# Mutating a minibinder against a HIT domain-containing protein

A tryptophan set in a loop is the most distinctive residue of this site on the target, a HIT domain-containing protein. The loops and strands around it carry several histidines and a mix of acidic and basic side chains.

Target sequence: MAIIYETENFILESHEKPEVDRLEGGHIKISPKIGIEDRTKLTPKQAIELMRLTMLAGEAMKTAMGKSGVEIGRINYQDNGNWTPHLHIHLYGRVKDATIQKYGDPIISGHREEYKPLNGEDIENMEKAIDDLLKEEKFSEVNWKLT

Starting minibinder, 74 residues: SVRIVITEEQLARYFDQAVELGLIGPESIGDPEAALAEAEAAADRPLDSREFDFLEDFIRFLKFEIEEQRRARQ

A model of the two together, with the target as the first chain:
Amino acid sequence: MAIIYETENFILESHEKPEVDRLEGGHIKISPKIGIEDRTKLTPKQAIELMRLTMLAGEAMKTAMGKSGVEIGRINYQDNGNWTPHLHIHLYGRVKDATIQKYGDPIISGHREEYKPLNGEDIENMEKAIDDLLKEEKFSEVNWKLT
Amino acid sequence: SVRIVITEEQLARYFDQAVELGLIGPESIGDPEAALAEAEAAADRPLDSREFDFLEDFIRFLKFEIEEQRRARQ
Repeated sequence: MAIIYETENFILESHEKPEVDRLEGGHIKISPKIGIEDRTKLTPKQAIELMRLTMLAGEAMKTAMGKSGVEIGRINYQDNGNWTPHLHIHLYGRVKDATIQKYGDPIISGHREEYKPLNGEDIENMEKAIDDLLKEEKFSEVNWKLT
Repeated sequence: SVRIVITEEQLARYFDQAVELGLIGPESIGDPEAALAEAEAAADRPLDSREFDFLEDFIRFLKFEIEEQRRARQ
């Protein structure tokens, strides 16, 4: 799995078995580096760190996929956690004209072999978008009280 | 390489669930090296997204546990 970005307590990764095909918006996830059962077990500092990362990742995903001609209309965030005793935040790109994961419907669970992960160019565009966003005051660590 | 740390209780739940999902044999419970070999073999078959997420976590946690055991033996 390709690591896109890393914070003190979390990893942002491209999902190798996506539930949304890259051309329909793609699938990335955030995983904690430490054993955290679910969001109710986050410390306040970890919760602030995670919220900032979810916002950063979502904006970067829209920018990066847009460079590949994939116009994301909305990011869906999911941390149901029913199958792993460990917190994960899934980000699903949603494209309005998607034919499989239809925009108006909840994500249908399950990977299919025809669903392709983000490719190398998508990941490079994610990394660049994140670098650019981190220069904005909205995402400064001081503004988020992380320093 | 990313270092991931979990509690003994969390790891025990991962072992139990890995057996329930058929990813390792019950004889590998509490044996991180045996479980890792079985988990890596399971990773070579077609996996659903949920199985992949679980297995990726489990492999990472097992590698961490094995490194901890090696360090403790020094």

Every structure here is computed, and every binding outcome is inferred from those models without any measurement. Each mutant is made from the parent, meaning the best design so far, and compared with it. All mutations are in the binder.

## 1. Ile4 to Arg

Changing Ile4 to Arg, in the binder's N-terminal loop, is predicted to leave the stability of the complex about the same. A branched hydrophobic side chain becomes long and positively charged, but neither version of the binder can be placed reliably on the target. The starting design remains the parent.

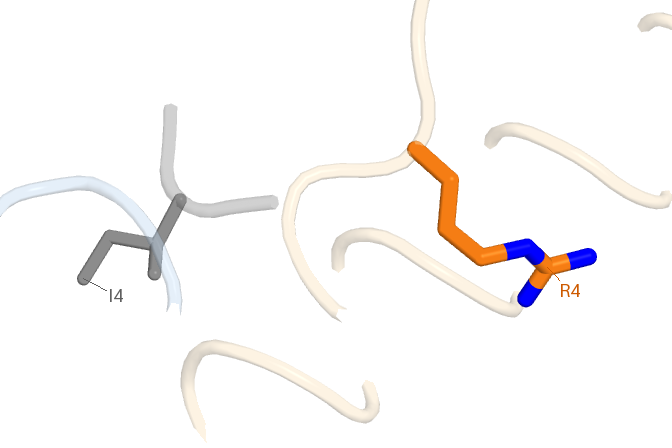
Ile4 to Arg, with the old binder laid onto the new pose, the old side chain gray and the new one orange; target residues, otherwise blue, are too distant to appear. The close-ups each come from a single predicted structure, whose polar contacts are dashed; only those that persist from model to model count as bonds in the text.

## 2. Arg13 to Gln and Phe52 to Tyr

This mutant combines Arg13 to Gln in helix 1 with Phe52 to Tyr in helix 3, and predicted stability hardly moves. One mutation removes a positive charge and the other adds a hydroxyl to an aromatic ring. The binding mode stays uncertain, and neither is kept.

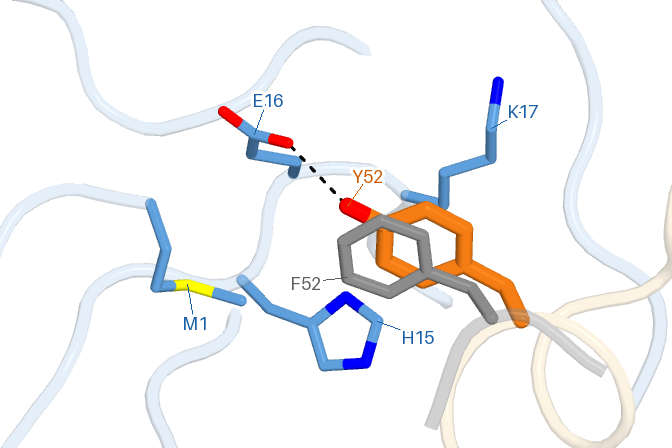
Phe52 to Tyr, shown with target residues Met1, His15, Glu16 and Lys17.

## 3. Ser49 to His

Ser49 to His, in helix 3, is predicted neither to stabilize nor to destabilize the complex. An imidazole offers more surface than a small hydroxyl, yet the binder still has no dependable position from which to read contacts. Ser49 stays.

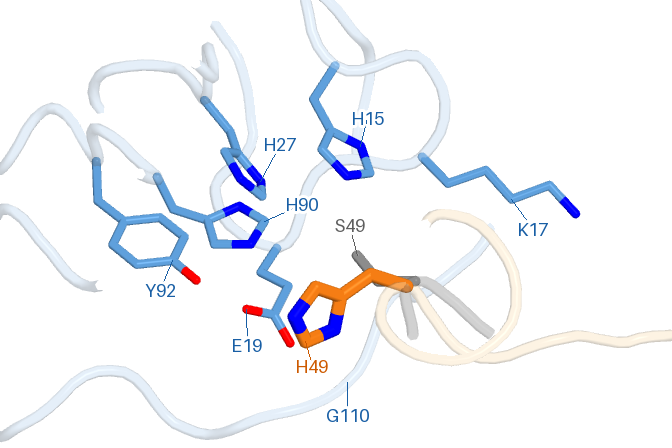
Ser49 to His, among target residues including His15, Lys17, Glu19 and His90.

## 4. Asp48 to Glu

For Asp48 to Glu, in the loop before helix 3, no appreciable change in stability is predicted. The mutation keeps the negative charge and extends it by one methylene. Docking is unresolved with either acid, so the parent stands.

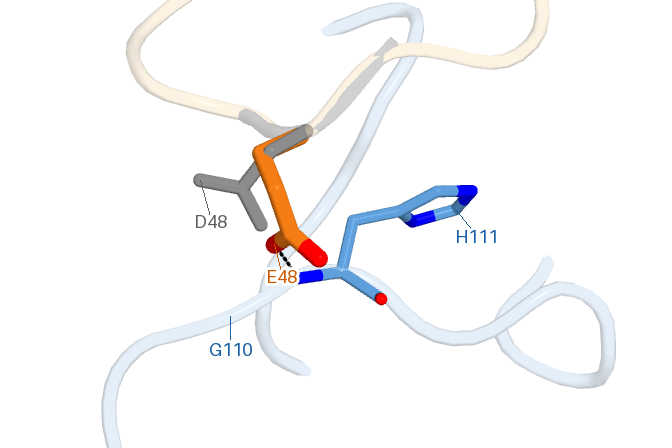
Asp48 to Glu, with the target's Gly110 and His111.

## 5. Gln17 to Glu

In helix 1, Gln17 to Glu comes out neutral in the prediction. Exchanging an amide for a carboxylate adds negative charge with little change of shape, and does not settle how the binder meets the target. Gln17 is retained.

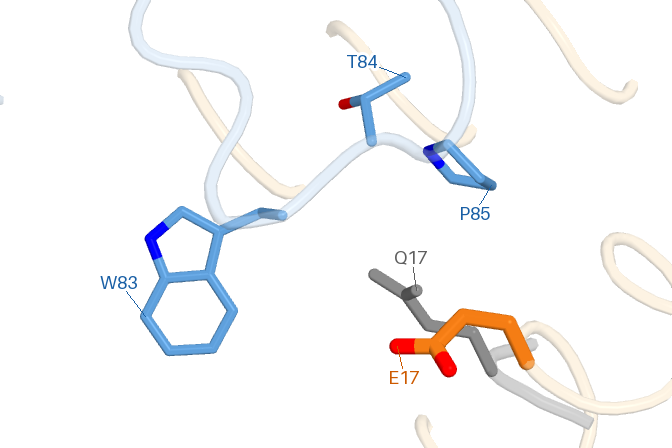
Gln17 to Glu, with target residues Trp83, Thr84 and Pro85.

## 6. Phe52 to Ile

With Phe52 to Ile in helix 3, the modelled complex is about as stable as before. The ring had no trustworthy placement, whereas the smaller, aliphatic isoleucine lies against the target's Glu19, Gly110 and His111. These contacts bring no evident advantage, and the mutation is dropped.

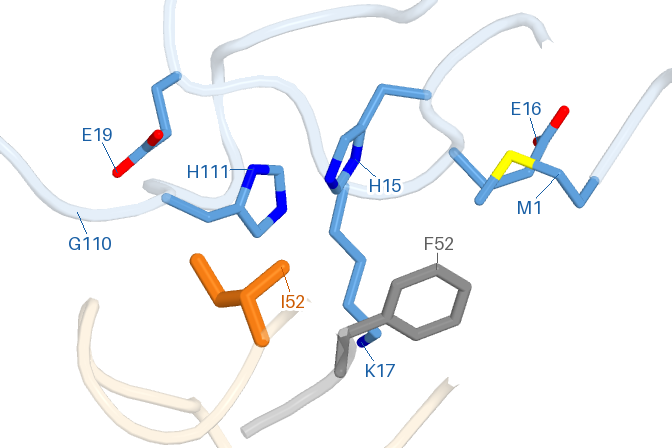
Phe52 to Ile, with target residues including His15, Glu19, Gly110 and His111.

## 7. Ile6 to Leu

Ile6 to Leu, in the N-terminal loop, leaves predicted stability essentially unchanged. Moving the branch point alters the side chain's shape while preserving its size and hydrophobicity. Neither isomer yields a well-defined complex, and Ile6 stays.

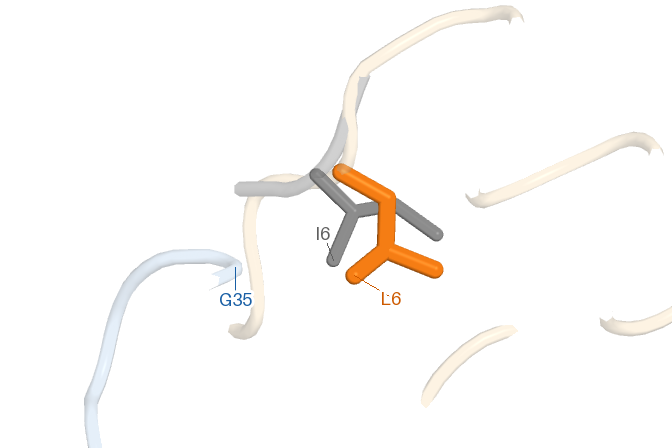
Ile6 to Leu, shown with the target's Gly35.

## 8. Phe52 to Tyr

Made on its own, Phe52 to Tyr is predicted to have little effect on the complex. Unlike the parent, this mutant can be placed, with its helix 3 tyrosine resting on target residues Met1, His15, Glu16 and Lys17. Phe, Ile and Tyr fare alike, which suggests that position 52 is not what limits this parent. Phe52 remains.

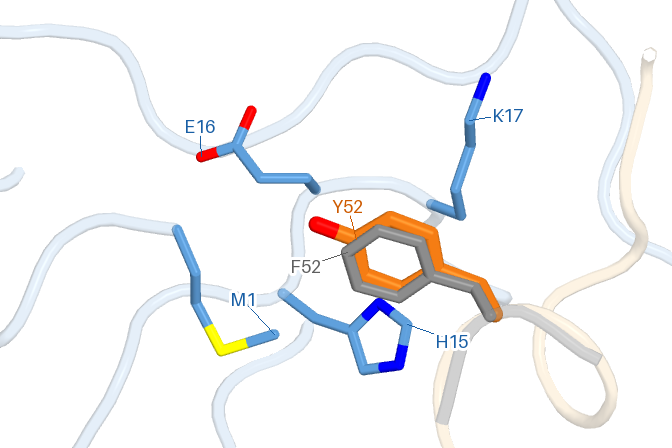
The single mutation Phe52 to Tyr, with the target's Met1, His15, Glu16 and Lys17.

## 9. Arg13 to Trp

Arg13 to Trp, in helix 1, makes no real difference to computed stability. The arginine's contacts were uncertain, while the indole leans on the target's Pro85. Aromatic rings often pair well with proline, but here that pairing does not lift the mutant above the parent, and it is set aside.

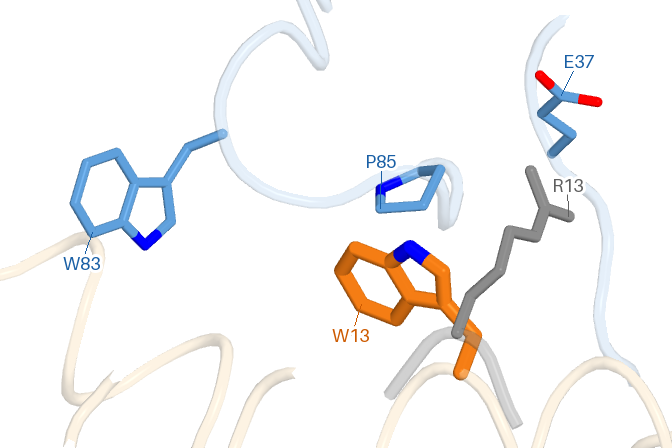
Arg13 to Trp, with target residues Glu37, Trp83 and Pro85.

## 10. Leu21 to Arg

Leu21 to Arg, in helix 1, is predicted to stabilize the complex. With leucine, the binder had no reliable docking position. The arginine lies against the target's Trp83 and donates a hydrogen bond to its backbone, something a leucine side chain cannot do. Combining packing with a directional bond plausibly helps fix the helix against this target loop. The mutant becomes the parent.

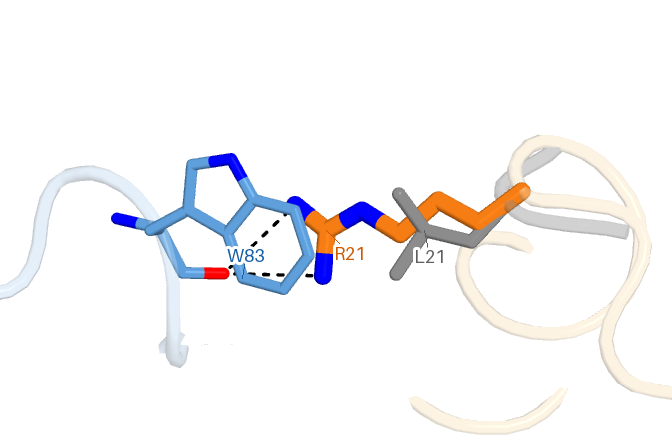
Leu21 to Arg, shown with the target's Trp83.

## 11. Val5 to Thr

When the N-terminal loop receives Val5 to Thr, predicted stability holds level. Both residues form main-chain hydrogen bonds with the backbone of the target's Lys33 and Gly35, which probably explains why a side chain of similar shape serves equally well. Elsewhere, binder Glu51 loses contact with target Trp83 at no apparent cost. Val5 stays.

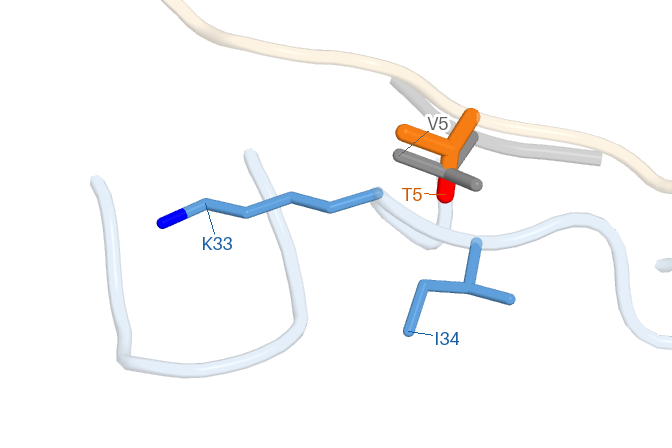
Val5 to Thr, with target residues Lys33 and Ile34.

## 12. Arg50 to Gln

The helix 3 mutation Arg50 to Gln is expected to leave the complex about as stable as the parent's. Glutamine preserves the arginine's packing against target Trp83 and adds a hydrogen bond to it. Meanwhile, binder Asp48 comes close to the target's Glu19, another negative charge. The bond and the repulsion may offset each other, or both may matter little. Arg50 is retained.

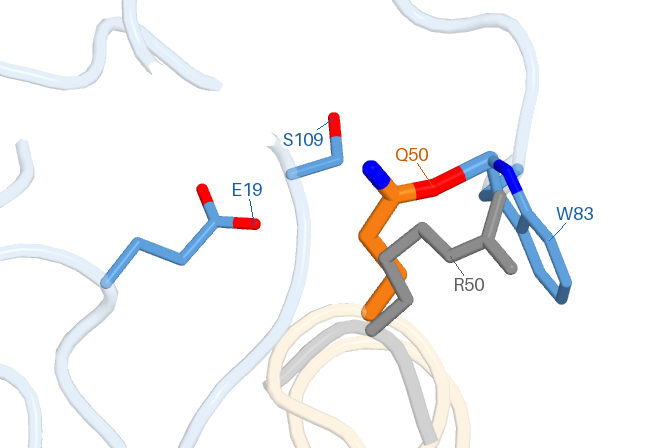
Arg50 to Gln, with the target's Glu19, Trp83 and Ser109.

## 13. Ile4 to Phe

Ile4 to Phe, in the N-terminal loop, stabilizes the predicted complex. Isoleucine touched only Lys33 of the target, and the larger ring reaches the target's Ile11 as well. The added nonpolar contact is a likely source of the gain, which comes even though binder Glu56 no longer touches target Met1. Phe4 joins Arg21 in the new parent.

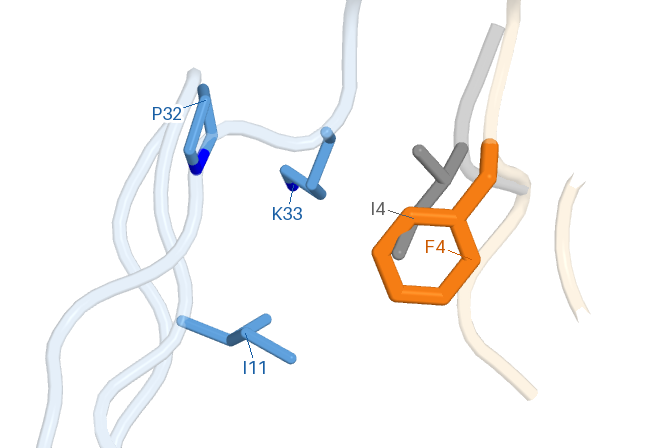
Ile4 to Phe, with target residues Ile11, Pro32 and Lys33.

## 14. Arg50 to Phe

Arg50 to Phe, in helix 3, is predicted to destabilize the complex. The ring keeps the contact with target Trp83 and also meets target Ser109, so the contacts alone do not explain the loss. Since glutamine is tolerated here, the position may prefer a flexible, polar side chain to a rigid hydrophobic one. The mutation is discarded.

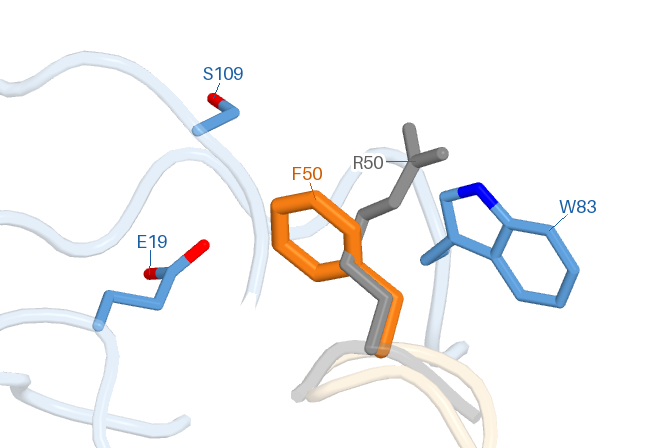
Arg50 to Phe, with the target's Glu19, Trp83 and Ser109.

## 15. Arg60 to Glu

The charge reversal Arg60 to Glu, in helix 3, is predicted to destabilize the complex severely. Arginine forms a salt bridge with Glu13 on a target strand, while glutamate finds no lasting partner. Losing that bridge and presenting an acid toward an acidic spot probably accounts for the drop. A new hydrogen bond from binder Tyr14 to target His86 does not make up for it, and Arg60 stays.

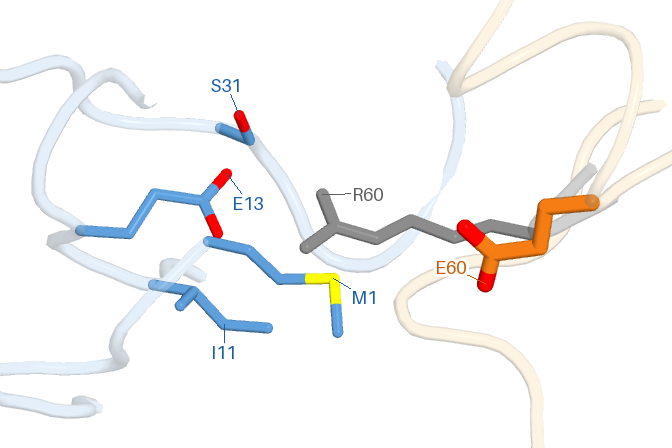
Arg60 to Glu, with target residues Met1, Ile11, Glu13 and Ser31.

## 16. Tyr14 to Phe

For Tyr14 to Phe, in helix 1, the prediction is a stabilized complex. Tyrosine sat against the target's Thr84 and Pro85; phenylalanine keeps both and adds His86 of the same loop. Binder Asp53 also gains contact with target His88. Without a hydroxyl that needs water or a bonding partner, the ring may settle more closely into the loop. Phe14 is carried forward.

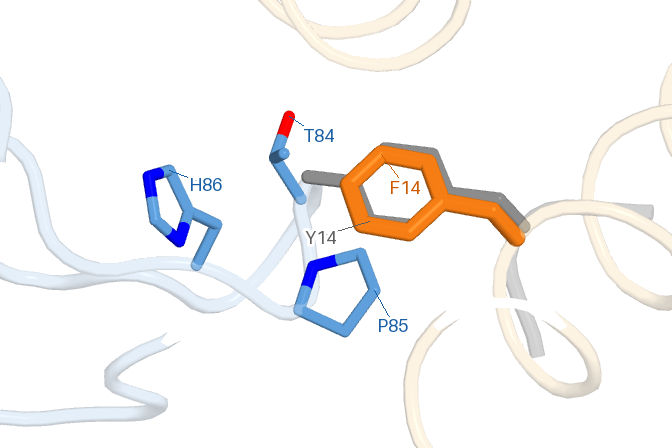
Tyr14 to Phe, with the target's Thr84, Pro85 and His86.

## 17. Val5 to Thr

Val5 to Thr, now in a parent carrying Phe4 and Phe14, is again predicted to be neutral. The backbone hydrogen bonds to target Lys33 and Gly35 persist, supporting the idea that this position works mainly through its main chain. The parent is unchanged.

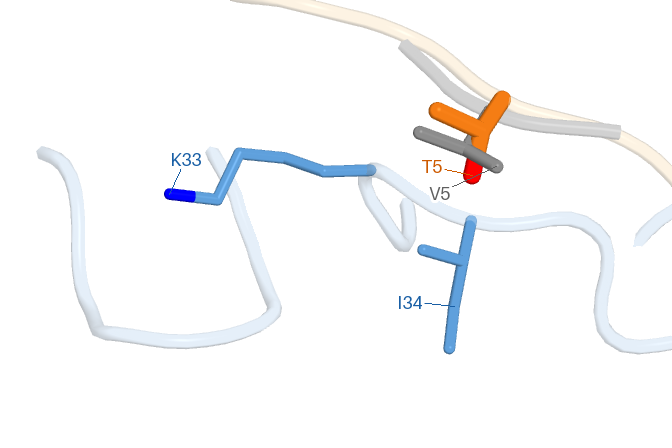
Val5 to Thr, shown with Lys33 and Ile34 of the target.

## 18. Arg3 to Tyr and Phe4 to Ser

Together, Arg3 to Tyr and Phe4 to Ser in the N-terminal loop are predicted to stabilize the complex. Arg3 only grazed the target's Lys33, which shares its charge, whereas Tyr3 lies against target Ser31, Lys33 and His86. Ser4 gives up the phenyl ring's packing with target Ile11 and Lys33, and pairs its backbone with that of Lys33.

Nearby contacts shift too. Binder Val2 loses its contact with target Lys33, and binder Val5 its backbone bond to that residue. Binder Gln10 moves its hydrogen bond from the backbone of target Gly35 to that of Pro85, while binder Ile6 and Arg13 gain packing with target Gly35 and Pro85, respectively. The loop appears to reseat in a way that outweighs the lost Phe4 contacts, though neither mutation can be credited alone. Both enter the parent.

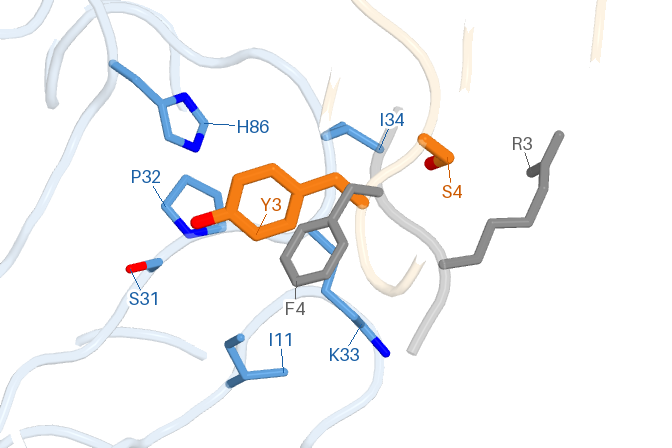
Arg3 to Tyr and Phe4 to Ser, with the old binder laid onto the new pose and target residues including Ile11, Ser31, Lys33 and His86.

## 19. Phe58 to Leu

Phe58 to Leu, in helix 3, stabilizes the modelled complex. Neither side chain makes a persistent contact with the target, so the interface offers no direct explanation. The smaller leucine might adjust packing within the binder, but that is conjecture. The mutation is kept.

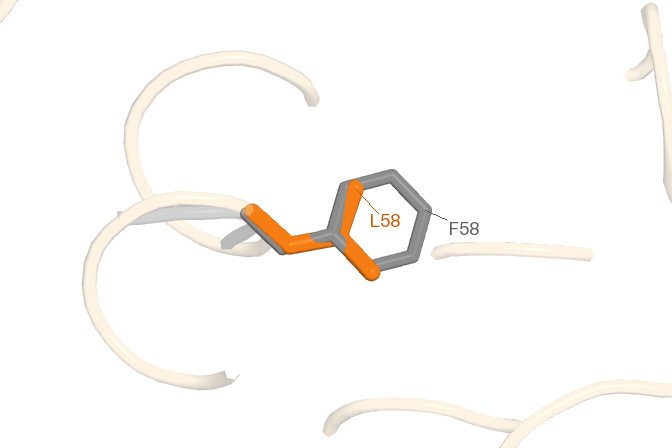
Phe58 to Leu, with no target residue near enough to appear.

## The resulting design

The best design is mutant 19, which carries Arg3 to Tyr, Ile4 to Ser (by way of Phe), Tyr14 to Phe, Leu21 to Arg and Phe58 to Leu. Its complex is predicted to be far more stable than the starting design's, and its interface is modelled with confidence.

Final sequence: SVYSVITEEQLARFFDQAVERGLIGPESIGDPEAALAEAEAAADRPLDSREFDFLEDLIRFLKFEIEEQRRARQ

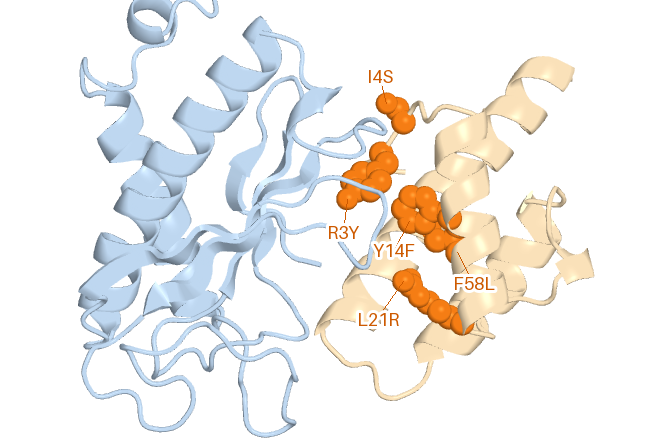
The whole final complex, with the target pale blue, the binder pale orange and side chains that differ from the start as orange spheres.

## What this target wants from a binder

The predictions favor covering the target loop from Trp83 to His86. At Trp83, they favor a binder arginine at position 21, able both to pack and to bond to the backbone, and a flexible polar residue such as Arg or Gln at 50. The rest of that loop meets the binder's nonpolar rings Phe14, Phe54 and Phe61, with Phe preferred over Tyr at 14.

Along the target's Lys33 to Gly35, the favored arrangement is backbone pairing through binder positions 4 and 5, with an aromatic Tyr3 and a small Ser4 taken as a pair. Val or Thr serves at 5. Away from the interface, Leu is favored over Phe at binder position 58.

Helix 3 supplies complementary charge, most clearly through binder Arg60 opposite target Glu13. In the final model, binder Asp53 and Glu56 also form salt bridges with target Lys29, although neither is tested by mutation, and Arg13 in helix 1 pairs with target Glu37.

The predictions argue most strongly against an acid at binder position 60, and also against phenylalanine at 50, where touching more of the target still gives a less stable modelled complex.